The binder covers a surface of an RNA-binding S4 domain-containing protein from Betaproteobacteria that is built from strands, their adjoining loops and helical segments. The strands present leucine and valine side chains among charged neighbours, while the helix near the C-terminus offers leucine, isoleucine and phenylalanine.

The target sequence is: MSADADRIRLDKWLWAARFFKTRSLASQAIDLGRIRIEGERIKPAREARVGDLLDVQVGDQRLQVVIRALSTQRGPASVARELYLETAESIARRKRRNEQRAAEPVQSIKGRPTKRDRRELGKIFRG

The starting design, a 68-residue minibinder of four helices, is: SELERKMRILIRVAKKYGADESVEKILEKARESGDEKRMRRTAAIVLVYLVNKYGDEAYKEFIREALQ

Predicted starting complex, target first:
């Protein structure tokens, strides 16, 4: 049993997934209650586990993600994005913020039914 | 339960489209938790992921079975 592979501190995972630039910043966010698992504040020593449903506050953004994989190393952004799955609302909010900052219009965003479909997809399980 | 039934359907759709085992593991852990809020949110996230990755066919297949 690879218990050590399942026993990575959440602050390290948050850093590896690139939610915070340093592990110290991730740990500080935990101490400030900006990281929650299923709505509950966590302890600083909480270990990351595949399947954890996190609420992550980074700056003025709030993200909801599920841990997909564990990693002790911080790779490039493309690798980091493979460590978690994100809600449709969180993805859409992040993309709108990035587009506003870039000032470059994204030709294919307008009228995308997938954004509305994805929000409706999330509602299927609200039962 | 109806939620558990929908989650079982979601697992099968994920497997059919070749999602890696992490997706199934995520869903199984949520189901095993018994926490309906966790189960609902996790299932919604996974469904969105599958539709983004495999297209509307994954959605149509899930909906067809979930609405039976």
């Amino acid at each position: 049993m690879s218990a050590d592979a399942d026993r990575i501190r959440l602050d390290k995972w948050l850093w590896a997934a690139r939610f915070f630039k340093t592990r110290s910043l991730a740990s500080q966010a935990i101490d400030l209650g900006r990281i929650r698992i299923e709505g509950e504040r966590i302890k600083p020593a909480r270990e990351a586990r595949v399947g954890d449903l996190l609420d992550v506050q980074v700056g003025d953004q709030r993200l909801q993600v599920v841990i997909r994989a564990l990693s002790t190393q911080r790779g490039p952004a493309s690798v980091a994005r493979e460590l978690y799955l994100e809600t449709a609302e969180s993805i859409a909010r992040r993309k709108r913020r990035n587009e506003q900052r870039a000032a470059e219009p994204v030709q294919s965003i307008k009228g995308r039914p997938t954004k509305r479909d994805r929000r409706e997809l999330g509602k299927i399980f609200r039962g | 339960s109806e939620l558990e039934r929908k989650m079982r359907i979601l697992i099968r759709v994920a497997k059919k489209y070749g999602a890696d085992e992490s997706v199934e593991k995520i869903l199984e852990k949520a189901r095993e938790s018994g926490d309906e809020k966790r189960m609902r949110r996790t299932a919604a996230i996974v469904l969105v992921y599958l539709v983004n990755k495999y297209g509307d066919e994954a959605y149509k297949e899930f909906i067809r079975e979930a609405l039976q």

Every structure described here, and every verdict on whether a substitution helps, harms or preserves binding, comes from computation rather than measurement. Each variant is built from the running best, initially the starting design, and all substitutions are in the binder.

Binding with R41H and Y59F is predicted to worsen sharply. In the starting design, Arg41 of helix 3 lies against the target's Leu53, and Tyr59 of helix 4 against its Leu121. Histidine shortens the first side chain and phenylalanine removes a hydroxyl from the second. The variant cannot be placed reliably on the target, and either change could be responsible.

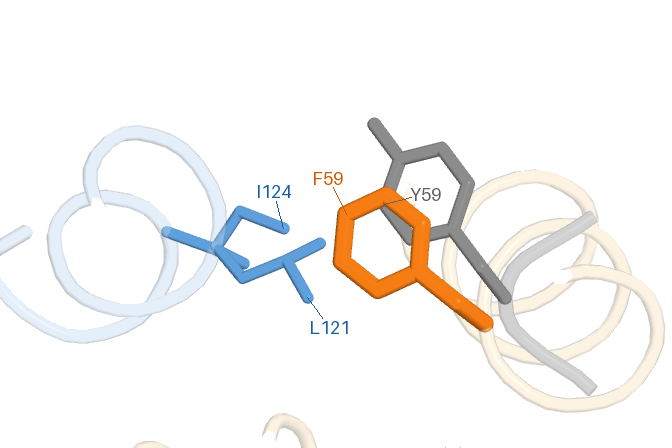
Y59F near the target's Leu121 and Ile124, with the variant laid onto the earlier pose; in the close-ups, the old side chain is gray, the new one orange and target residues blue. Here and below, any dashes link polar atoms that lie close in one sampled model; the text counts only contacts that most of the models share.

With A43G applied, binding is presumably maintained. Ala43 in helix 3 rests on the target's Phe125, which glycine only grazes. The binder's Met7 now meets that ring, perhaps making up for the missing methyl group, and binder Asp56 no longer sits close to the like-charged target Asp117. With no clear gain, the starting design is retained.

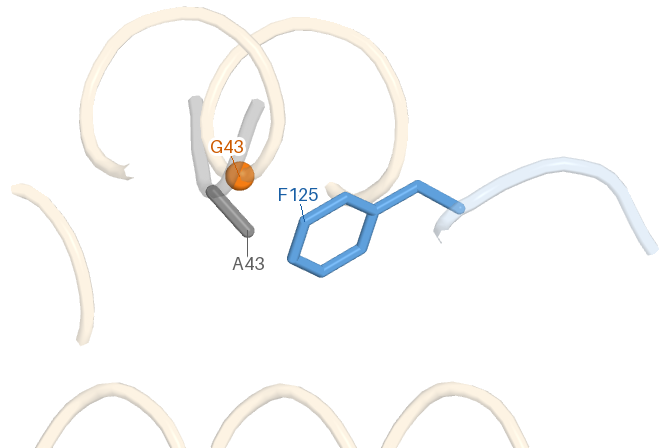
A43G beside the target's Phe125.

Against the running best, the pair S22D and R40W is predicted to be far weaker. Ser22 in helix 2 hydrogen-bonds to the target's Arg68, and Arg40 in helix 3 to the backbone of its Phe125. Aspartate could in principle pair with the arginine, while tryptophan replaces a flexible donor with a bulky ring. No dependable pose emerges to show which is poorly accommodated.

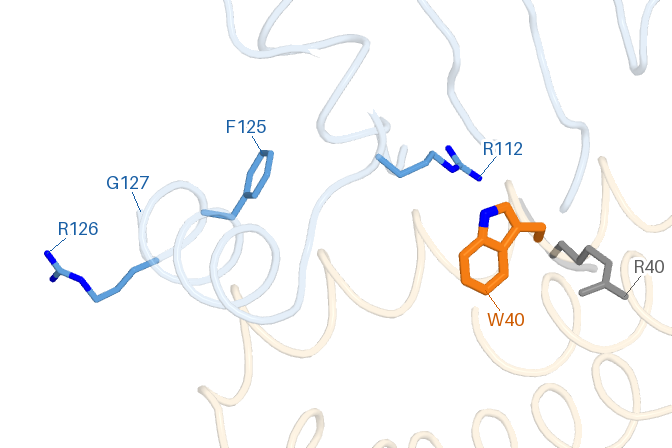
R40W with the target's Arg112, Phe125, Arg126 and Gly127.

Modelled binding with F62Y falls steeply. Phe62 in helix 4 sits against the target's Ile124 and Phe125, and the variant has no well-defined placement. Since tyrosine adds only a hydroxyl, a likely explanation is that this nonpolar environment lacks either room or a hydrogen-bonding partner for it.

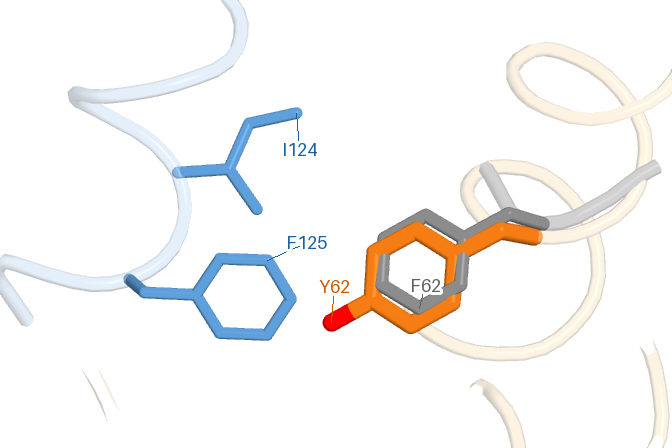
F62Y near the target's Ile124 and Phe125, with the variant laid onto the earlier pose.

With V48I applied, binding is presumably reduced. Val48 in helix 3 contacts the target's Ala88 and Leu121. Isoleucine keeps the hydrophobic character but adds a carbon, and the position of the binder becomes uncertain, suggesting that valine already fills the available space.

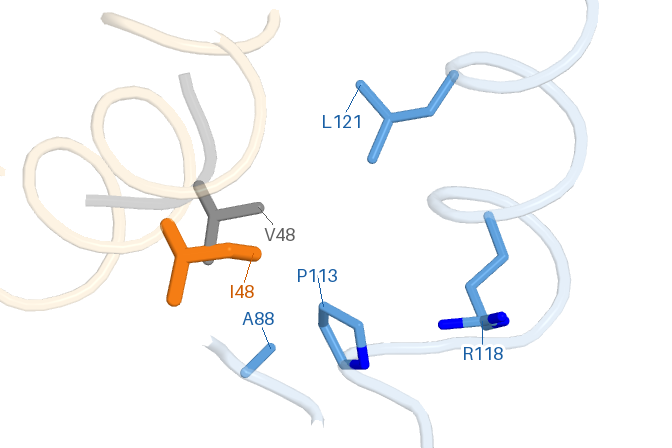
V48I among the target's Ala88, Pro113, Arg118 and Leu121.

L3I and the running best are predicted to be roughly equivalent. Leu3 in helix 1 only brushes the target's Phe125, and isoleucine makes no consistent contact. Elsewhere, binder Ile26 gains contact with target Leu85 and binder Lys29 forms a salt bridge with target Asp52, while binder Val51 leaves target Leu121 and binder Asp56 is no longer near target Asp117. These shifts appear to balance, and the substitution is not kept at this stage.

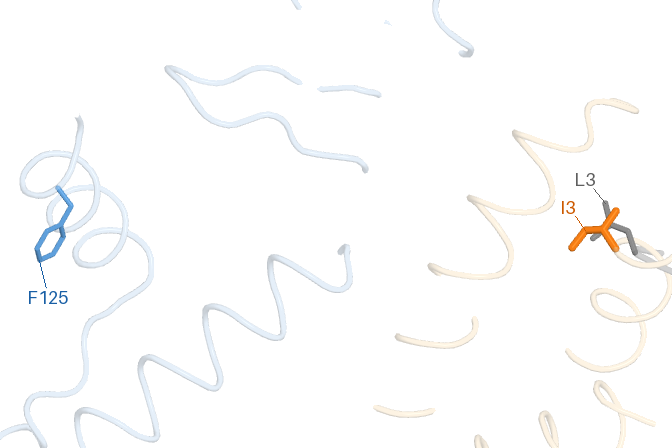
L3I near the target's Phe125.

Binding with A44T is predicted to worsen. Ala44 in helix 3 lies at the margin of the target's Phe125, and with threonine no trustworthy pose is obtained. Threonine branches close to the backbone, which may crowd the interface and is also less favourable in a helix.

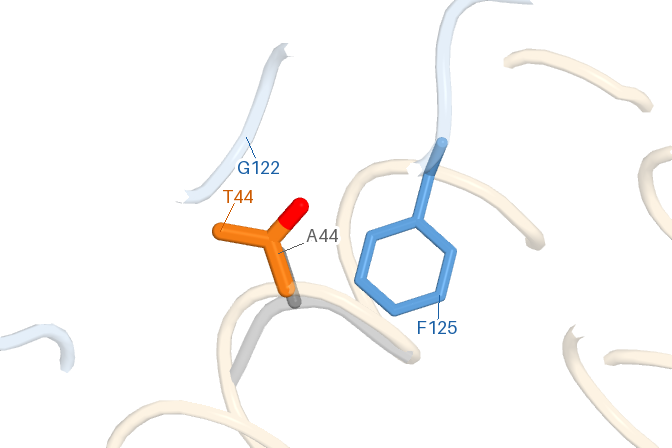
A44T beside the target's Gly122 and Phe125.

With I45L and N52E applied together, binding is presumably much reduced. Both positions are in helix 3, where Ile45 spans the target's Val66, Leu85, Glu86 and Thr87, and Asn52 hydrogen-bonds to its Arg118. Leucine redistributes the same bulk, and glutamate adds length and a charge that might seem to suit arginine. The variant has no settled pose, and the two effects cannot be separated. The starting design remains the running best.

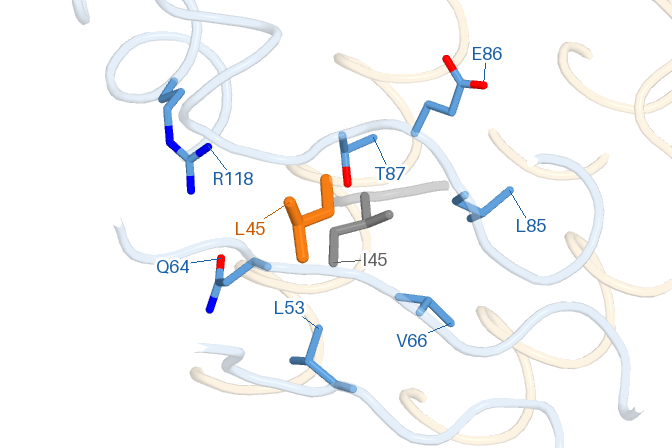
I45L facing the target's Leu53, Gln64, Val66, Leu85, Glu86, Thr87 and Arg118.

Relative to the running best, K29V is predicted to be far stronger. Lys29 in helix 2 hydrogen-bonds to the backbone of the target's Val50, whereas valine only skims Val50 and Gly51. Binder Val48 and Val51 also lose contact with target Leu121, and binder Asn52 loses its hydrogen bond to target Arg118. The contacts therefore do not explain the gain, although a compact nonpolar residue may be cheaper to shield from water than a lysine. This variant becomes the running best.

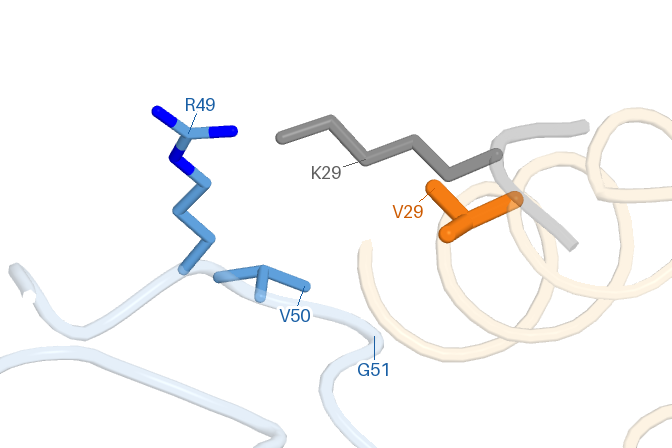
K29V next to the target's Arg49, Val50 and Gly51.

Predicted binding with R38K and A44G declines. Arg38 in helix 3 forms both a salt bridge with the target's Glu38 and a hydrogen bond to the backbone of its Gly51. Lysine keeps the salt bridge but not the hydrogen bond. Glycine at 44 grazes the target's Leu121 as alanine does in the running best, but tends to destabilise helices. Either could account for the decline, and neither is kept.

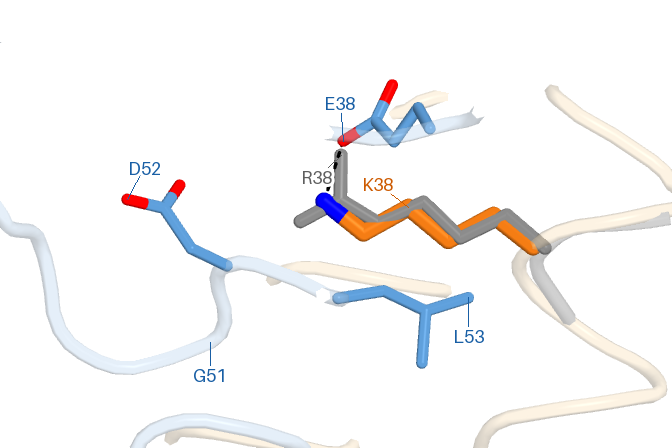
R38K with the target's Glu38, Gly51, Asp52 and Leu53.

With I45A applied, binding is presumably enhanced. Of the four target residues touched by Ile45, alanine retains only Thr87. Binder Arg41 gains a salt bridge with target Glu89, while binder Val48 loses contact with target Ala88 and binder Tyr49 its hydrogen bond to target Arg68. A smaller side chain may let helix 3 settle more comfortably against the strands, despite touching less of them. I45A joins K29V in the running best.

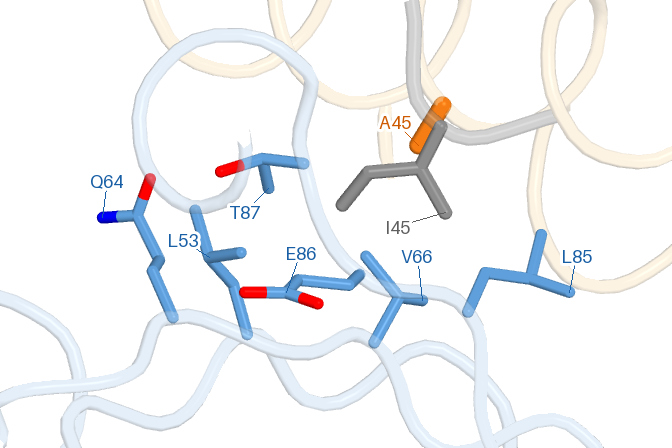
I45A opposite the target's Leu53, Gln64, Val66, Leu85, Glu86 and Thr87.

Compared with the running best, the combination of L3I and A44S is predicted to be stronger. In this background, leucine and isoleucine at position 3 both contact the target's Phe125. Ser44 preserves alanine's contact with that ring, and also touches the target's Ala88 and hydrogen-bonds to its backbone. Binder Ala45 now reaches target Leu85 and binder Val48 meets target Ala88 and Ile91, although binder Lys25 and Ile26 lose contact with target Val50 and Leu85, respectively.

Serine offers a hydroxyl without threonine's extra methyl group, which could explain their different behaviour. The earlier neutrality of L3I also points towards serine, but A44S is not tested alone. Both substitutions are carried forward.

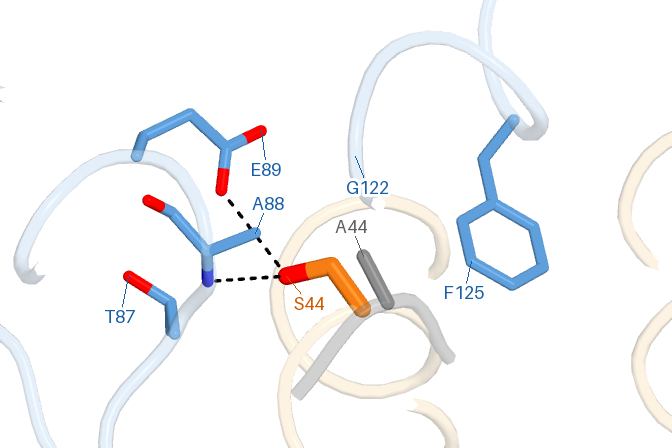
A44S among the target's Thr87, Ala88, Glu89, Gly122 and Phe125.

Binding with A45Y is predicted to worsen greatly. Ala45 fits against the target's Leu85 and Thr87, and with tyrosine the binder has no reliable placement. Together with the gain on shortening isoleucine, this suggests that there is little room between helix 3 and the target at this point.

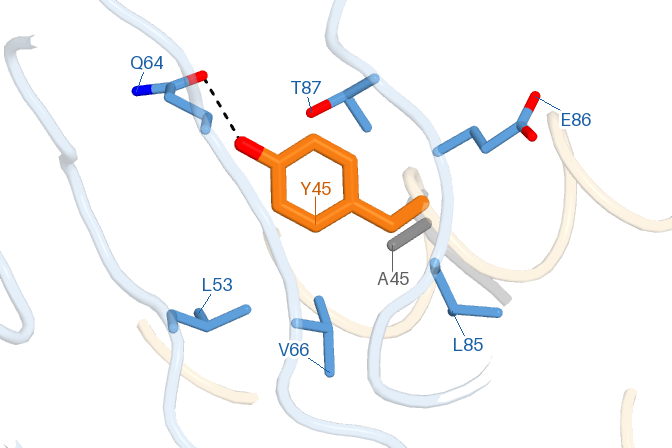
A45Y facing the target's Leu53, Gln64, Val66, Leu85, Glu86 and Thr87.

With D35L and D56E applied, binding is presumably reduced by a wide margin. Position 35, in a binder loop, makes no persistent target contact as either residue. Asp56 in helix 4 forms a salt bridge with the target's Arg116, whereas Glu56 pairs with its Arg68 in a different binding pose. A salt bridge is thus present in both, but the original arrangement is lost, and the shift cannot be assigned to one substitution.

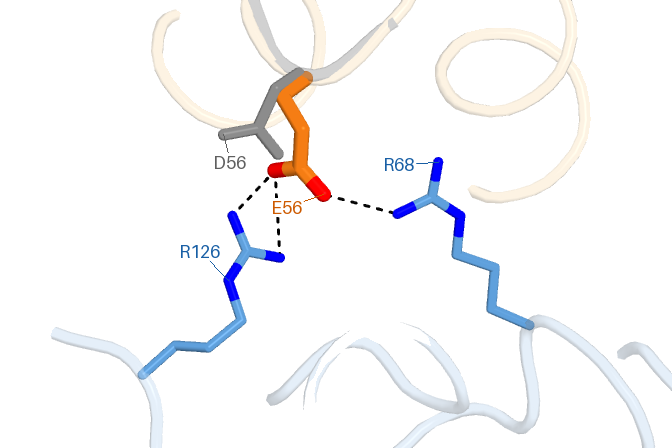
D56E with the target's Arg68 and Arg126, the old binder laid onto the new pose.

Set against the running best, R38L with S44A is predicted to be far weaker. Binder Arg38 engages the target's Glu38, Gly51 and Leu53, while leucine holds no steady contact. Returning position 44 to alanine removes the hydrogen bond to the backbone of target Ala88, and the residue instead meets target Val66 in an altered pose. Losing two polar anchors at once may leave helix 3 free to move.

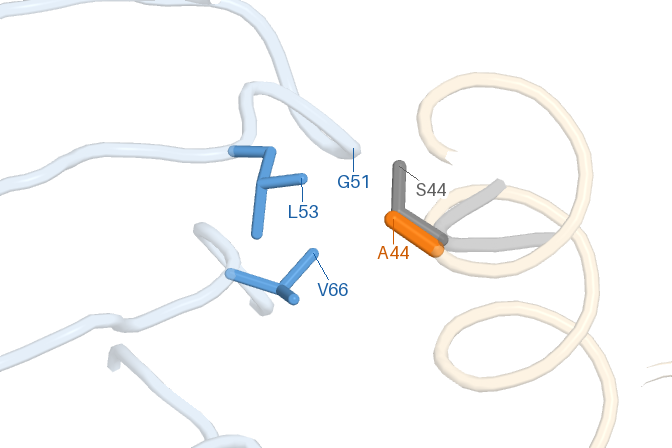
S44A near the target's Gly51, Leu53 and Val66, the old binder laid onto the new pose.

Computed binding with R41T and F62G drops markedly. Threonine at 41 keeps arginine's contact with the target's Leu53 and exchanges its Gln64 for Thr87. Glycine at 62 gives up the packing against the target's Ile124 and Phe125. Binder Ile3 and Ser44 also lose target Phe125 and binder Leu47 loses target Leu121, although binder Lys25 regains target Val50. The erosion of this hydrophobic cluster suggests a role for the missing ring, but R41T may contribute, and both are discarded.

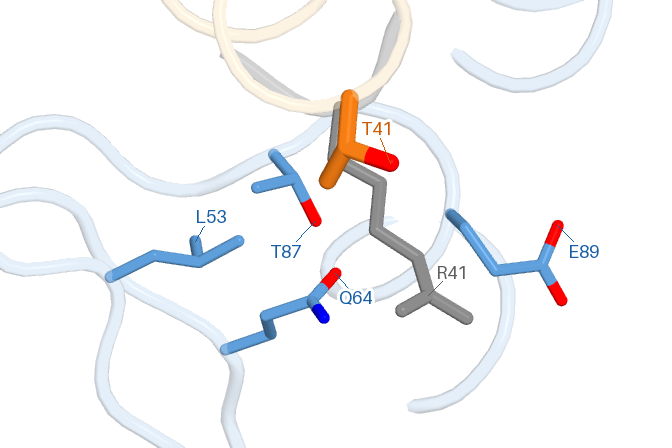
R41T with the target's Leu53, Gln64, Thr87 and Glu89.

The best design overall carries L3I, K29V, A44S and I45A. It is predicted to bind far better than the starting design, with a confidently modelled interface.

Its sequence is: SEIERKMRILIRVAKKYGADESVEKILEVARESGDEKRMRRTASAVLVYLVNKYGDEAYKEFIREALQ

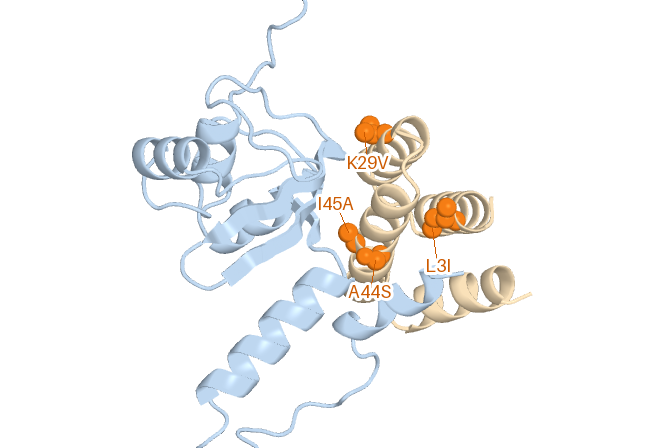
The final complex, with the target in pale blue, the binder in pale orange and the side chains that differ from the start as orange spheres.

For this target, the predictions favour a hydrophobic cluster around its Leu121, Ile124 and Phe125, supplied chiefly by the binder's Ile3, Leu10, Leu47, Tyr59, Phe62 and Ile63. Along helix 3 they favour small side chains: serine at 44 to reach the backbone of target Ala88, alanine at 45 against target Leu85 and Thr87, and valine at 48. Valine is also preferred to lysine at binder position 29, beside target Gly51.

Polar contacts surround this core in the favoured model. Binder Arg38 engages target Glu38 and Gly51, binder Asp20, Ser22 and Tyr49 converge on target Arg68, and binder Asn52 and Asp56 meet target Arg118 and Arg116, respectively, although none of these contacts is tested in isolation. The predictions argue most directly against threonine at 44, bulk at 45, isoleucine at 48 and a hydroxyl on the ring at 62. Less directly, because the evidence comes from paired substitutions, they discourage replacing the arginines at 38 and 41 or removing the ring at 62.